Biochemist: How does a binder grip a surface where acidic side chains and exposed backbone, which need polar partners, lie beside nonpolar patches? The target is a bacterial HTH arsR-type domain-containing protein, and the binder is a nanobody.

Target: MSPRKCVNLESSESTPVPDRSQDDAELARLAWAIAHPARVRILRLLLAQEACVCGDLVSQLDLAQSTVSQHLKILKESGLVVGEIDGVKTCYGVNPAALRRLRVLIAEF

Starting nanobody: DVQLVESGGGLVQAGGSLRLSCAASGFTFEIYAMYWGRQAPGKGREWVSGINAKGNKTAYASSVKGRFTISRDNAKNTLYLQMNNLKPEDTALYYCARGKGSNGLSSLSAFGHWGQGTQVTVSS

Backbone model:
């Protein structure tokens, strides 16, 4: 392995840092929303289905109902999950645009 | 409100083709499974075809398999049914429907909301 070569930030050879403040904030919000094993599992459950899931997600998770509701709120507020009322039930699905956006933001590293 | 508006029906000779469209609004189209159903005069509703939210899995009734193709354009919120080699027994009111959730693609009981339909009449 070759040793890494450090950049001297005080030299004129350093590359200016692009202004990515909006993208960095967006990446942080999306990443924070998935930074819990339960929320990752909820996303996997929803993605495994052929369409949104209406009704009780709790029965498919080994978690208390209040815990599942809290995680769904976090995922919905981030934009990663869409929740839509259909009569007396709520239907949940992963927002494909938000998931694509997260992949793009990470790939820019 | 959920709206599903079908178009593209008409009168066509046996062996002909039609392409039906279903314009969707009032909901997040790309997270729902979508279906085509039909109702012939004096008969009950019949499931015709289903497509998952992504559009990469489809199912067809045996009476239309190989002749009909379901597709969707999630960017345009539109569902399609390409109907080839039409037969007089395909004569029906065709309607699109939004699914109720994670049920399979081949269940009439999965139909939630549906449109008013578009008439397809196949003459011999």

Structural biologist: Every structure and outcome here is computed, and none is confirmed by experiment. Each variant is compared with the template, the best design so far. Numbering is sequential along each chain, with no antibody scheme.

Biochemist: In the binder's CDR1, Thr28 rests on target Val82 and hydrogen-bonds to Glu84, while binder Glu30 lies against target Pro96. Does the T28S, E30R variant gain or lose affinity?

Structural biologist: It loses predicted affinity. No reliable binding arrangement emerges, and this pair alone cannot tell us which change is responsible.

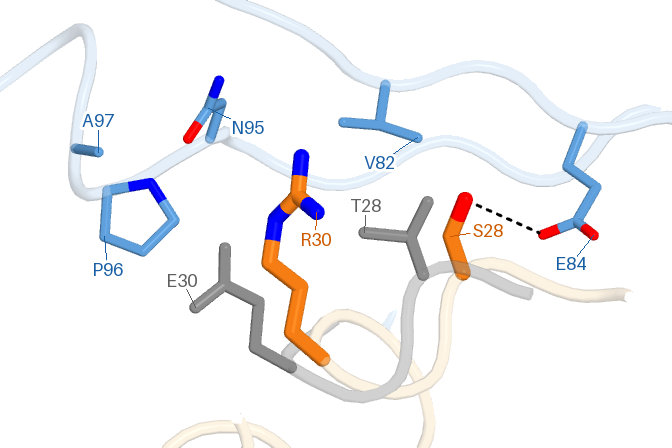
T28S and E30R near target Val82, Glu84 and Pro96, with old side chains gray, new ones orange and target residues blue. These views use one predicted model apiece and draw its polar contacts as dashes; only those that persist from model to model count as bonds in the text.

Biochemist: Binder Tyr32 contacts target Cys52 and hydrogen-bonds to Glu84. Is binding better after Y32E, or not?

Structural biologist: It's predicted to be worse, with the binder's placement uncertain. Glutamate probably suffers both from lacking a ring and from bringing negative charge near Glu84.

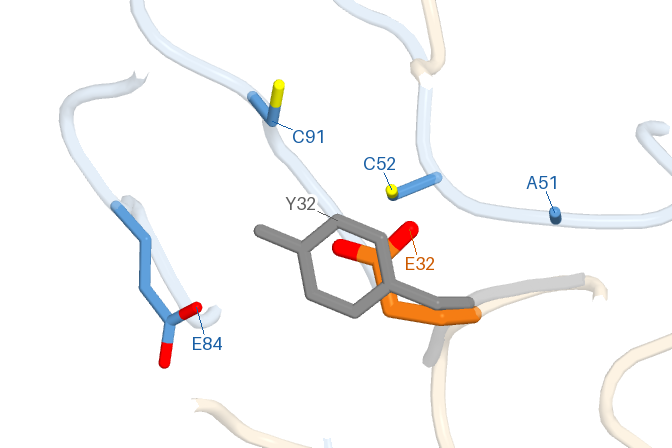
Y32E laid onto the template's pose, near target Cys52 and Glu84.

Biochemist: Binder Ile31 nestles among target Cys52, Val82 and Gly93, and pairs its backbone with that of Cys52. Does the I31V variant hold on more tightly?

Structural biologist: Seemingly not; its modelled grip loosens, and its position is unclear. Valine is a carbon smaller and may underfill that space.

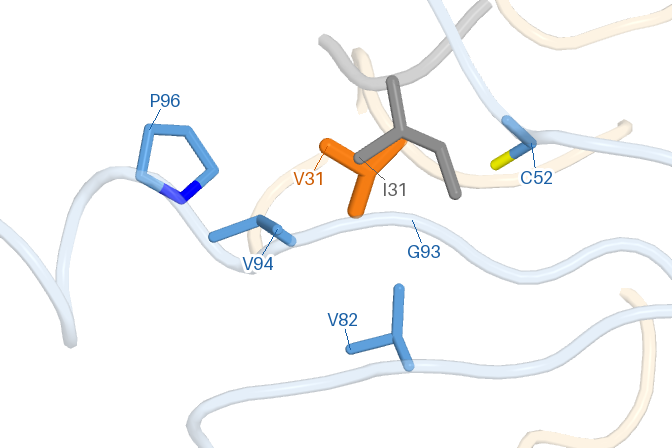
I31V among target Cys52, Val82 and Gly93.

Biochemist: Lys100, in CDR3, only grazes target Cys54 and Cys91. Tell me whether K100L gains or loses affinity.

Structural biologist: It loses affinity in the prediction. There is no dependable pose, and lysine's faint contacts don't explain the loss.

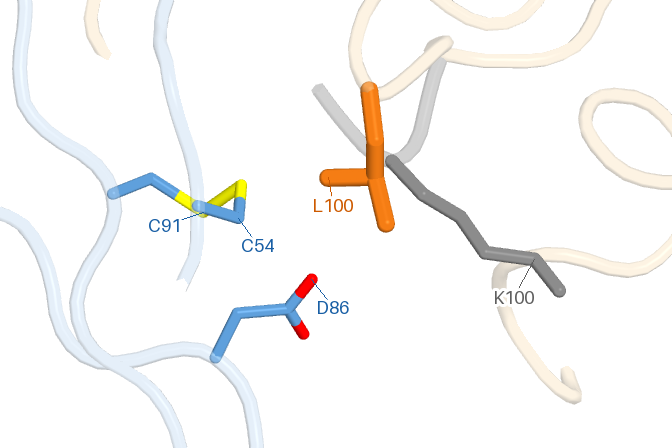
K100L laid onto the template's pose, near target Cys54, Asp86 and Cys91.

Biochemist: Back to binder Tyr32, against target Cys52 and Glu84. Is binding better after Y32W?

Structural biologist: Far better, by prediction, and this becomes the template. Tryptophan keeps the Cys52 contact and a hydrogen bond to Glu84, and also reaches target Asp86 and Cys91. Its larger ring system likely covers more of the target's strands while still offering a hydrogen-bond donor.

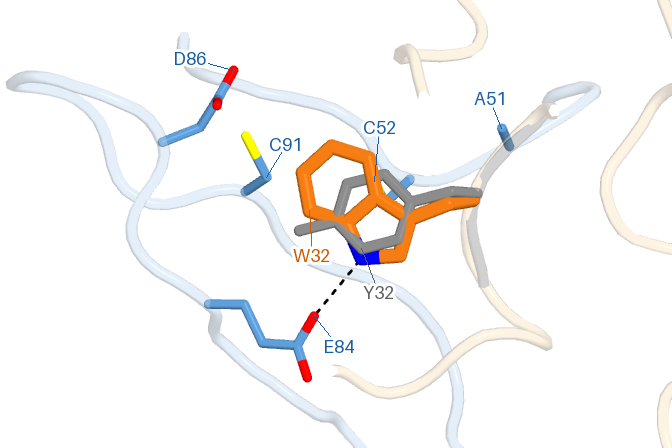
Y32W beside target Cys52, Glu84, Asp86 and Cys91.

Biochemist: Binder Glu30 leans on Pro96, in a target helix. Does the E30V variant hold on more tightly?

Structural biologist: In the model, yes, so Val30 joins the template. It touches the same proline, whose nonpolar ring probably suits a small hydrophobic neighbour better than a charged one.

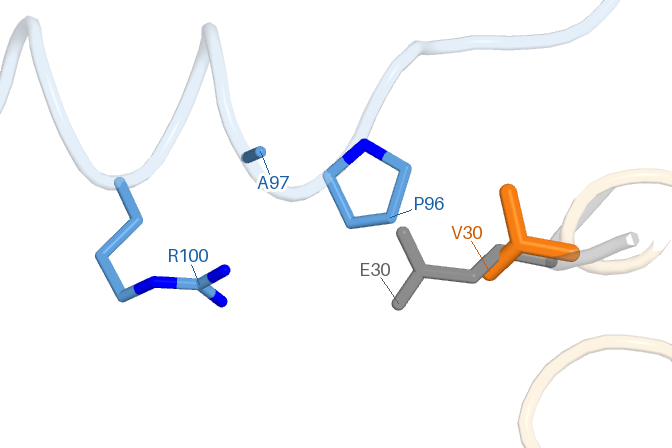
E30V near target Pro96, Ala97 and Arg100.

Biochemist: Phe27 in CDR1 brushes target Glu84, to which binder Thr28 hydrogen-bonds. Does F27H with T28D gain or lose affinity?

Structural biologist: It loses a great deal of predicted affinity, and no trustworthy complex forms in the model. Aspartate might repel Glu84, but replacing phenylalanine could matter too.

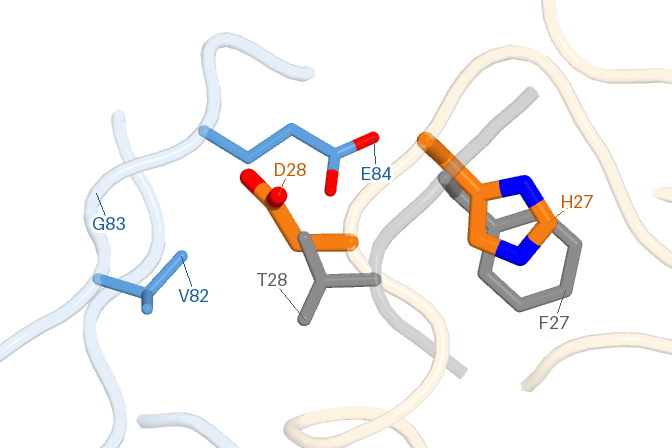
F27H and T28D near target Val82, Gly83 and Glu84.

Biochemist: In this template, CDR3's Ser102 just skims target Ala51 and Cys52. Is binding better after S102L?

Structural biologist: No, it's computed to be worse. Leucine finds no consistent partner on the target, so a small polar residue may fit better beside this loop.

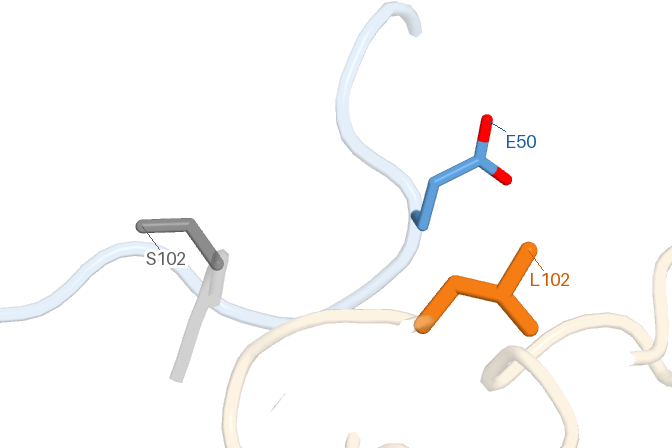
S102L near target Glu50, with the template laid onto the variant's pose.

Biochemist: Take binder Ile31 again, between target Cys52, Val82 and Gly93. Does I31F tighten the hold?

Structural biologist: Seemingly not; the predicted grip loosens sharply, leaving the pose in doubt. The rigid ring is probably the wrong shape for that space.

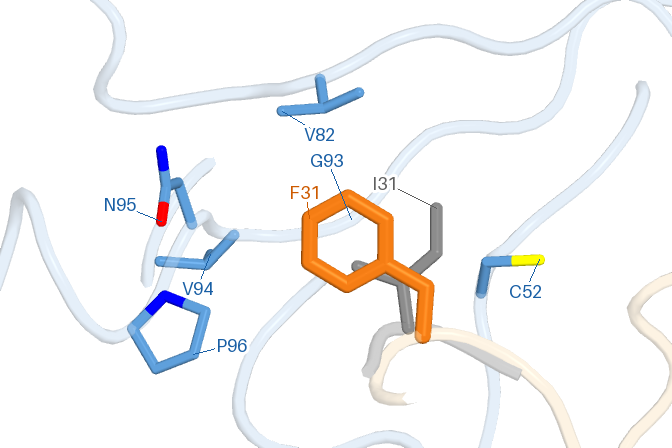
I31F among target Cys52, Val82 and Gly93.

Biochemist: I31L alters that same contact, and F27I alters the binder's light touch on target Glu84. Together, do they gain or lose affinity?

Structural biologist: They lose heavily in the prediction. Both new residues keep the old contacts, but binder Thr28 drops a hydrogen bond to Glu84. The loop may shift subtly, through either change or both.

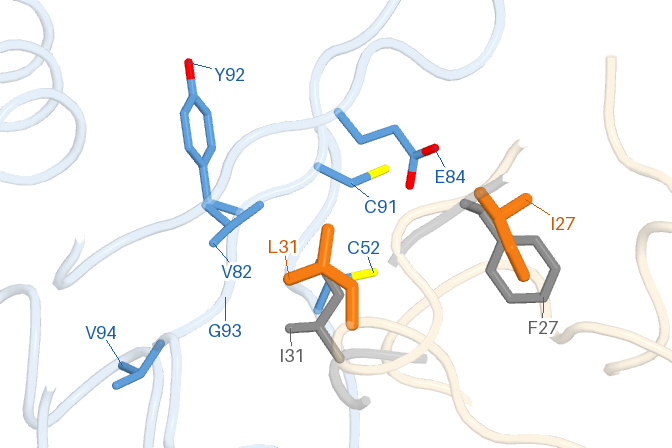
F27I and I31L near target Cys52, Val82, Glu84 and Gly93.

Biochemist: Arg98 in CDR3 forms a salt bridge with target Asp86. Is binding better after R98K, or not?

Structural biologist: It's expected to be worse, although lysine keeps the bridge. Charge alone seems insufficient; arginine's flat guanidinium group may meet the carboxylate with better geometry.

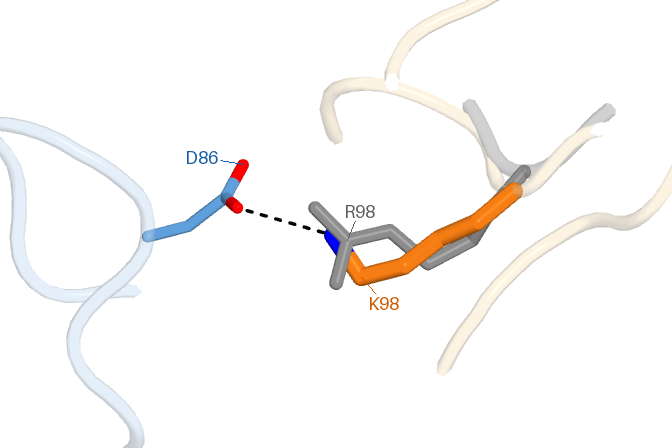
R98K beside target Asp86.

Biochemist: Asn52 in CDR2 lies against target Glu50 and hydrogen-bonds to it. Does the N52H variant hold on more tightly?

Structural biologist: Its modelled grip is far looser. Histidine still touches Glu50, but the hydrogen bond is gone, perhaps because the ring cannot place a donor where the amide does.

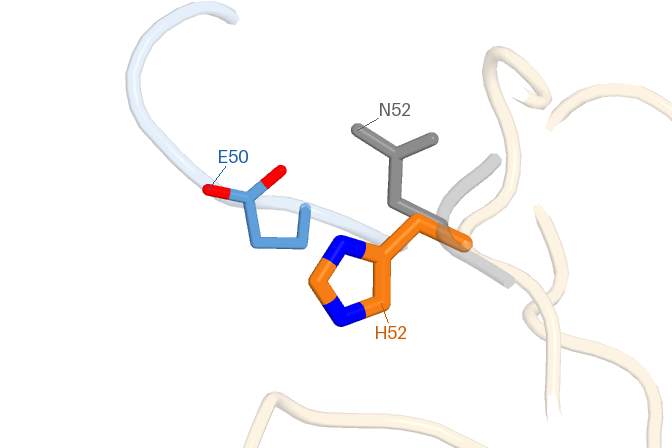
N52H beside target Glu50.

Biochemist: Binder Phe27 has only that glancing contact with target Glu84. Tell me whether F27N alone gains or loses affinity.

Structural biologist: It loses much of its predicted affinity. Asn27 grazes target Val82, binder Thr28 trades its backbone hydrogen bond to Glu84 for packing, and binder Arg98 gains a salt bridge to Glu84. That rearrangement suggests phenylalanine supports the shape of CDR1, which could also bear on both double variants that replace it.

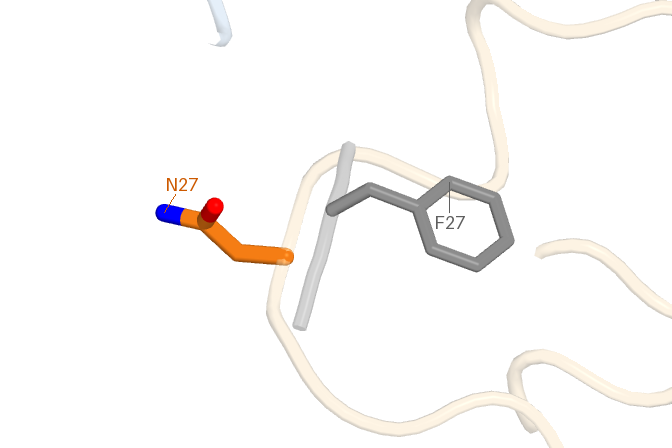
F27N, with the template laid onto the variant's pose and no target residue near enough to draw.

Biochemist: Ala53 in CDR2 touches target Ala51 and pairs backbones with Glu50, while CDR3's Phe111 has no stable target contact. Is binding better after A53R with F111M?

Structural biologist: Better, yes, as predicted, and both enter the template. Arg53 keeps alanine's contacts, lies along Glu50 and hydrogen-bonds to the backbone of target Leu47 and Gln49. Met111 makes no lasting contact. Arginine's reach to carbonyls near a helix end is a plausible reason, but neither change is tested alone.

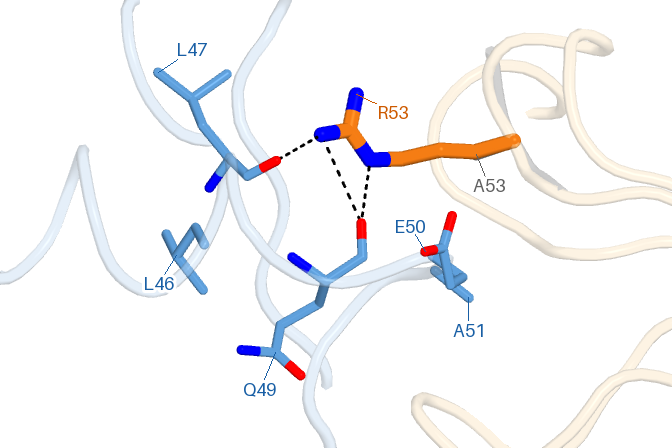
A53R near target Leu47, Gln49, Glu50 and Ala51.

Biochemist: Binder Ile31 still sits against target Cys52, Val82 and Gly93. Does the I31D variant hold on more tightly?

Structural biologist: Seemingly not; its computed grip weakens greatly, with no convincing placement. Burying a carboxylate among nonpolar groups is likely costly.

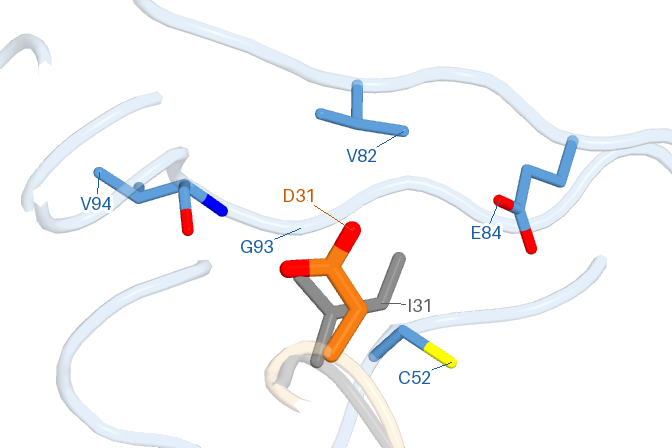
I31D laid onto the template's pose, near target Cys52, Val82, Glu84 and Gly93.

Biochemist: Binder Thr28 touches target Val82 and bonds to Glu84 through both backbone and side chain. Does T28R gain or lose affinity?

Structural biologist: It loses predicted affinity. Arginine rests against both residues and keeps the backbone bond, but the side-chain bond disappears. A nearby positive charge apparently cannot replace a well-placed hydroxyl.

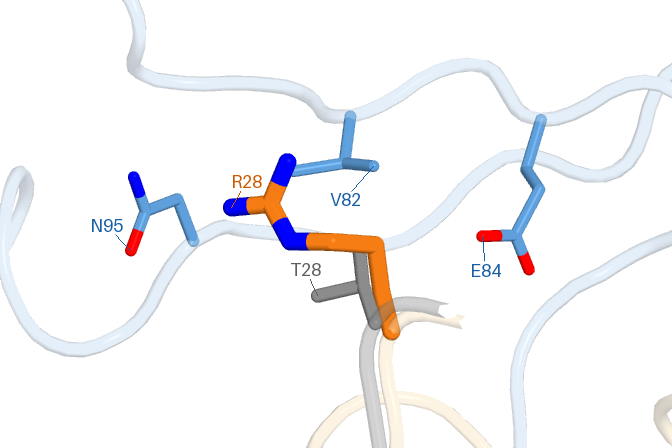
T28R near target Val82, Glu84 and Asn95.

Biochemist: And with lysine taking over those threonine contacts, is binding better after T28K?

Structural biologist: No, it's modelled as worse. Lysine makes the same contacts as arginine, and binder Ile31 also loses touch with target Val82. The missing hydroxyl is again a likely cause.

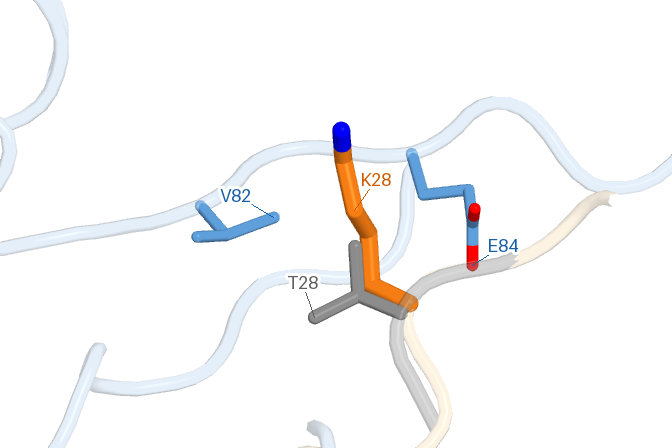
T28K near target Val82 and Glu84.

Biochemist: What about I31Q, where the binder's isoleucine meets target Cys52, Val82 and Gly93? Does it hold on more tightly?

Structural biologist: Its predicted hold is much weaker, and the docking is unresolved. Glutamine is neutral, so polarity even without charge seems unwelcome here.

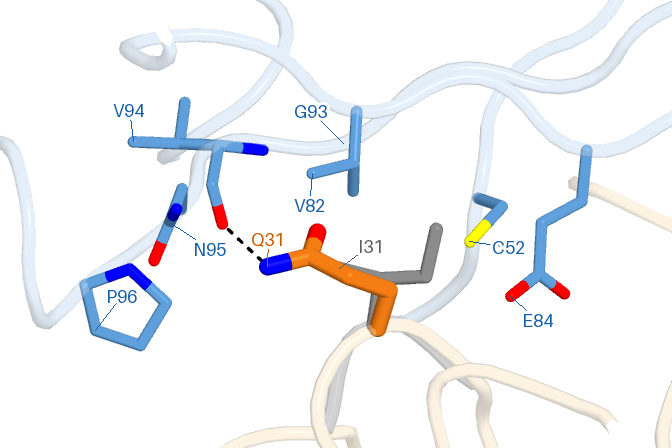
I31Q among target Cys52, Val82 and Gly93.

Biochemist: Consider binder Thr28, on target Val82 and Glu84. Does T28S alone gain or lose affinity?

Structural biologist: Neither; predicted affinity is about the same, and the template keeps threonine. Serine gives up the Val82 contact but preserves the hydrogen bonding to Glu84, suggesting the hydroxyl matters more than the methyl. That casts suspicion on E30R in the earlier pair, though the template differs.

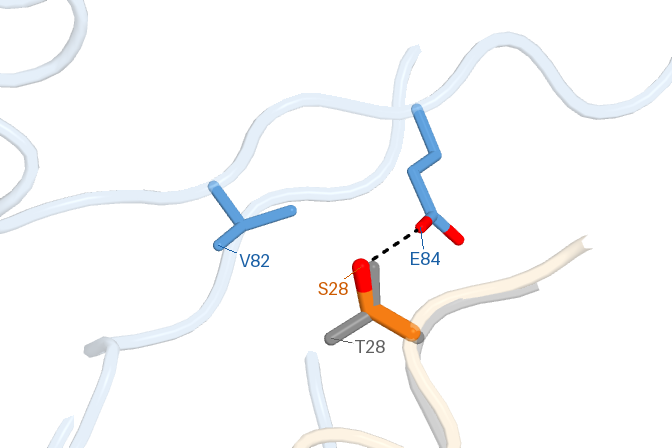
T28S near target Val82 and Glu84.

Biochemist: Which design ranks highest overall?

Structural biologist: The one carrying E30V, Y32W, A53R and F111M. It is predicted to bind far better than the starting nanobody, with a confidently modelled interface.

Final nanobody: DVQLVESGGGLVQAGGSLRLSCAASGFTFVIWAMYWGRQAPGKGREWVSGINRKGNKTAYASSVKGRFTISRDNAKNTLYLQMNNLKPEDTALYYCARGKGSNGLSSLSAMGHWGQGTQVTVSS

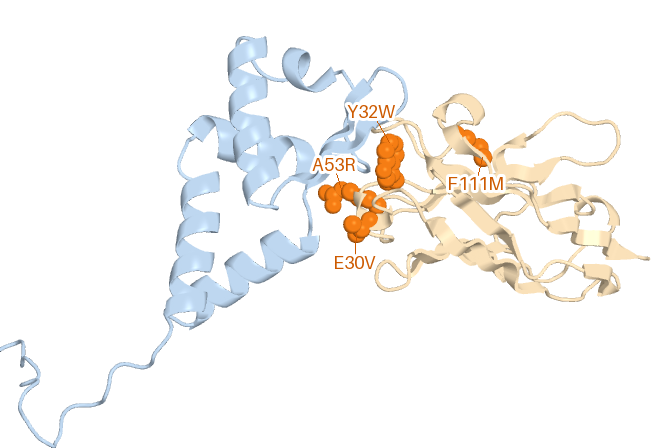
The final complex, with the target pale blue, the binder pale orange and side chains that differ from the start as orange spheres.

Biochemist: So what does this target want from a binder?

Structural biologist: The predictions favor a closely fitted CDR1, with isoleucine at 31 against target Cys52, Val82 and Gly93, and tryptophan at 32 spreading over the strands while bonding to Glu84. They also favor a small hydroxyl side chain at 28, valine at 30 against target Pro96, and phenylalanine at 27, probably as loop support.

Around that core, they favor well-aimed donors for the target's acids: binder Asn52 and Lys57 meet target Glu50, while binder Arg98 and His113 meet target Asp86. The backbones of binder Ile31, Arg53 and Ser102 pair with the target's loop, and arginine at 53 is favored at least alongside Met111.

They argue against resizing Ile31 or making it polar, removing the ring at 27, or placing an acid at 32, long cations at 28 or leucine at 100 or 102. Even the mild-looking R98K and N52H lower predicted affinity, so each polar partner seems to need the right geometry as well as the right chemistry.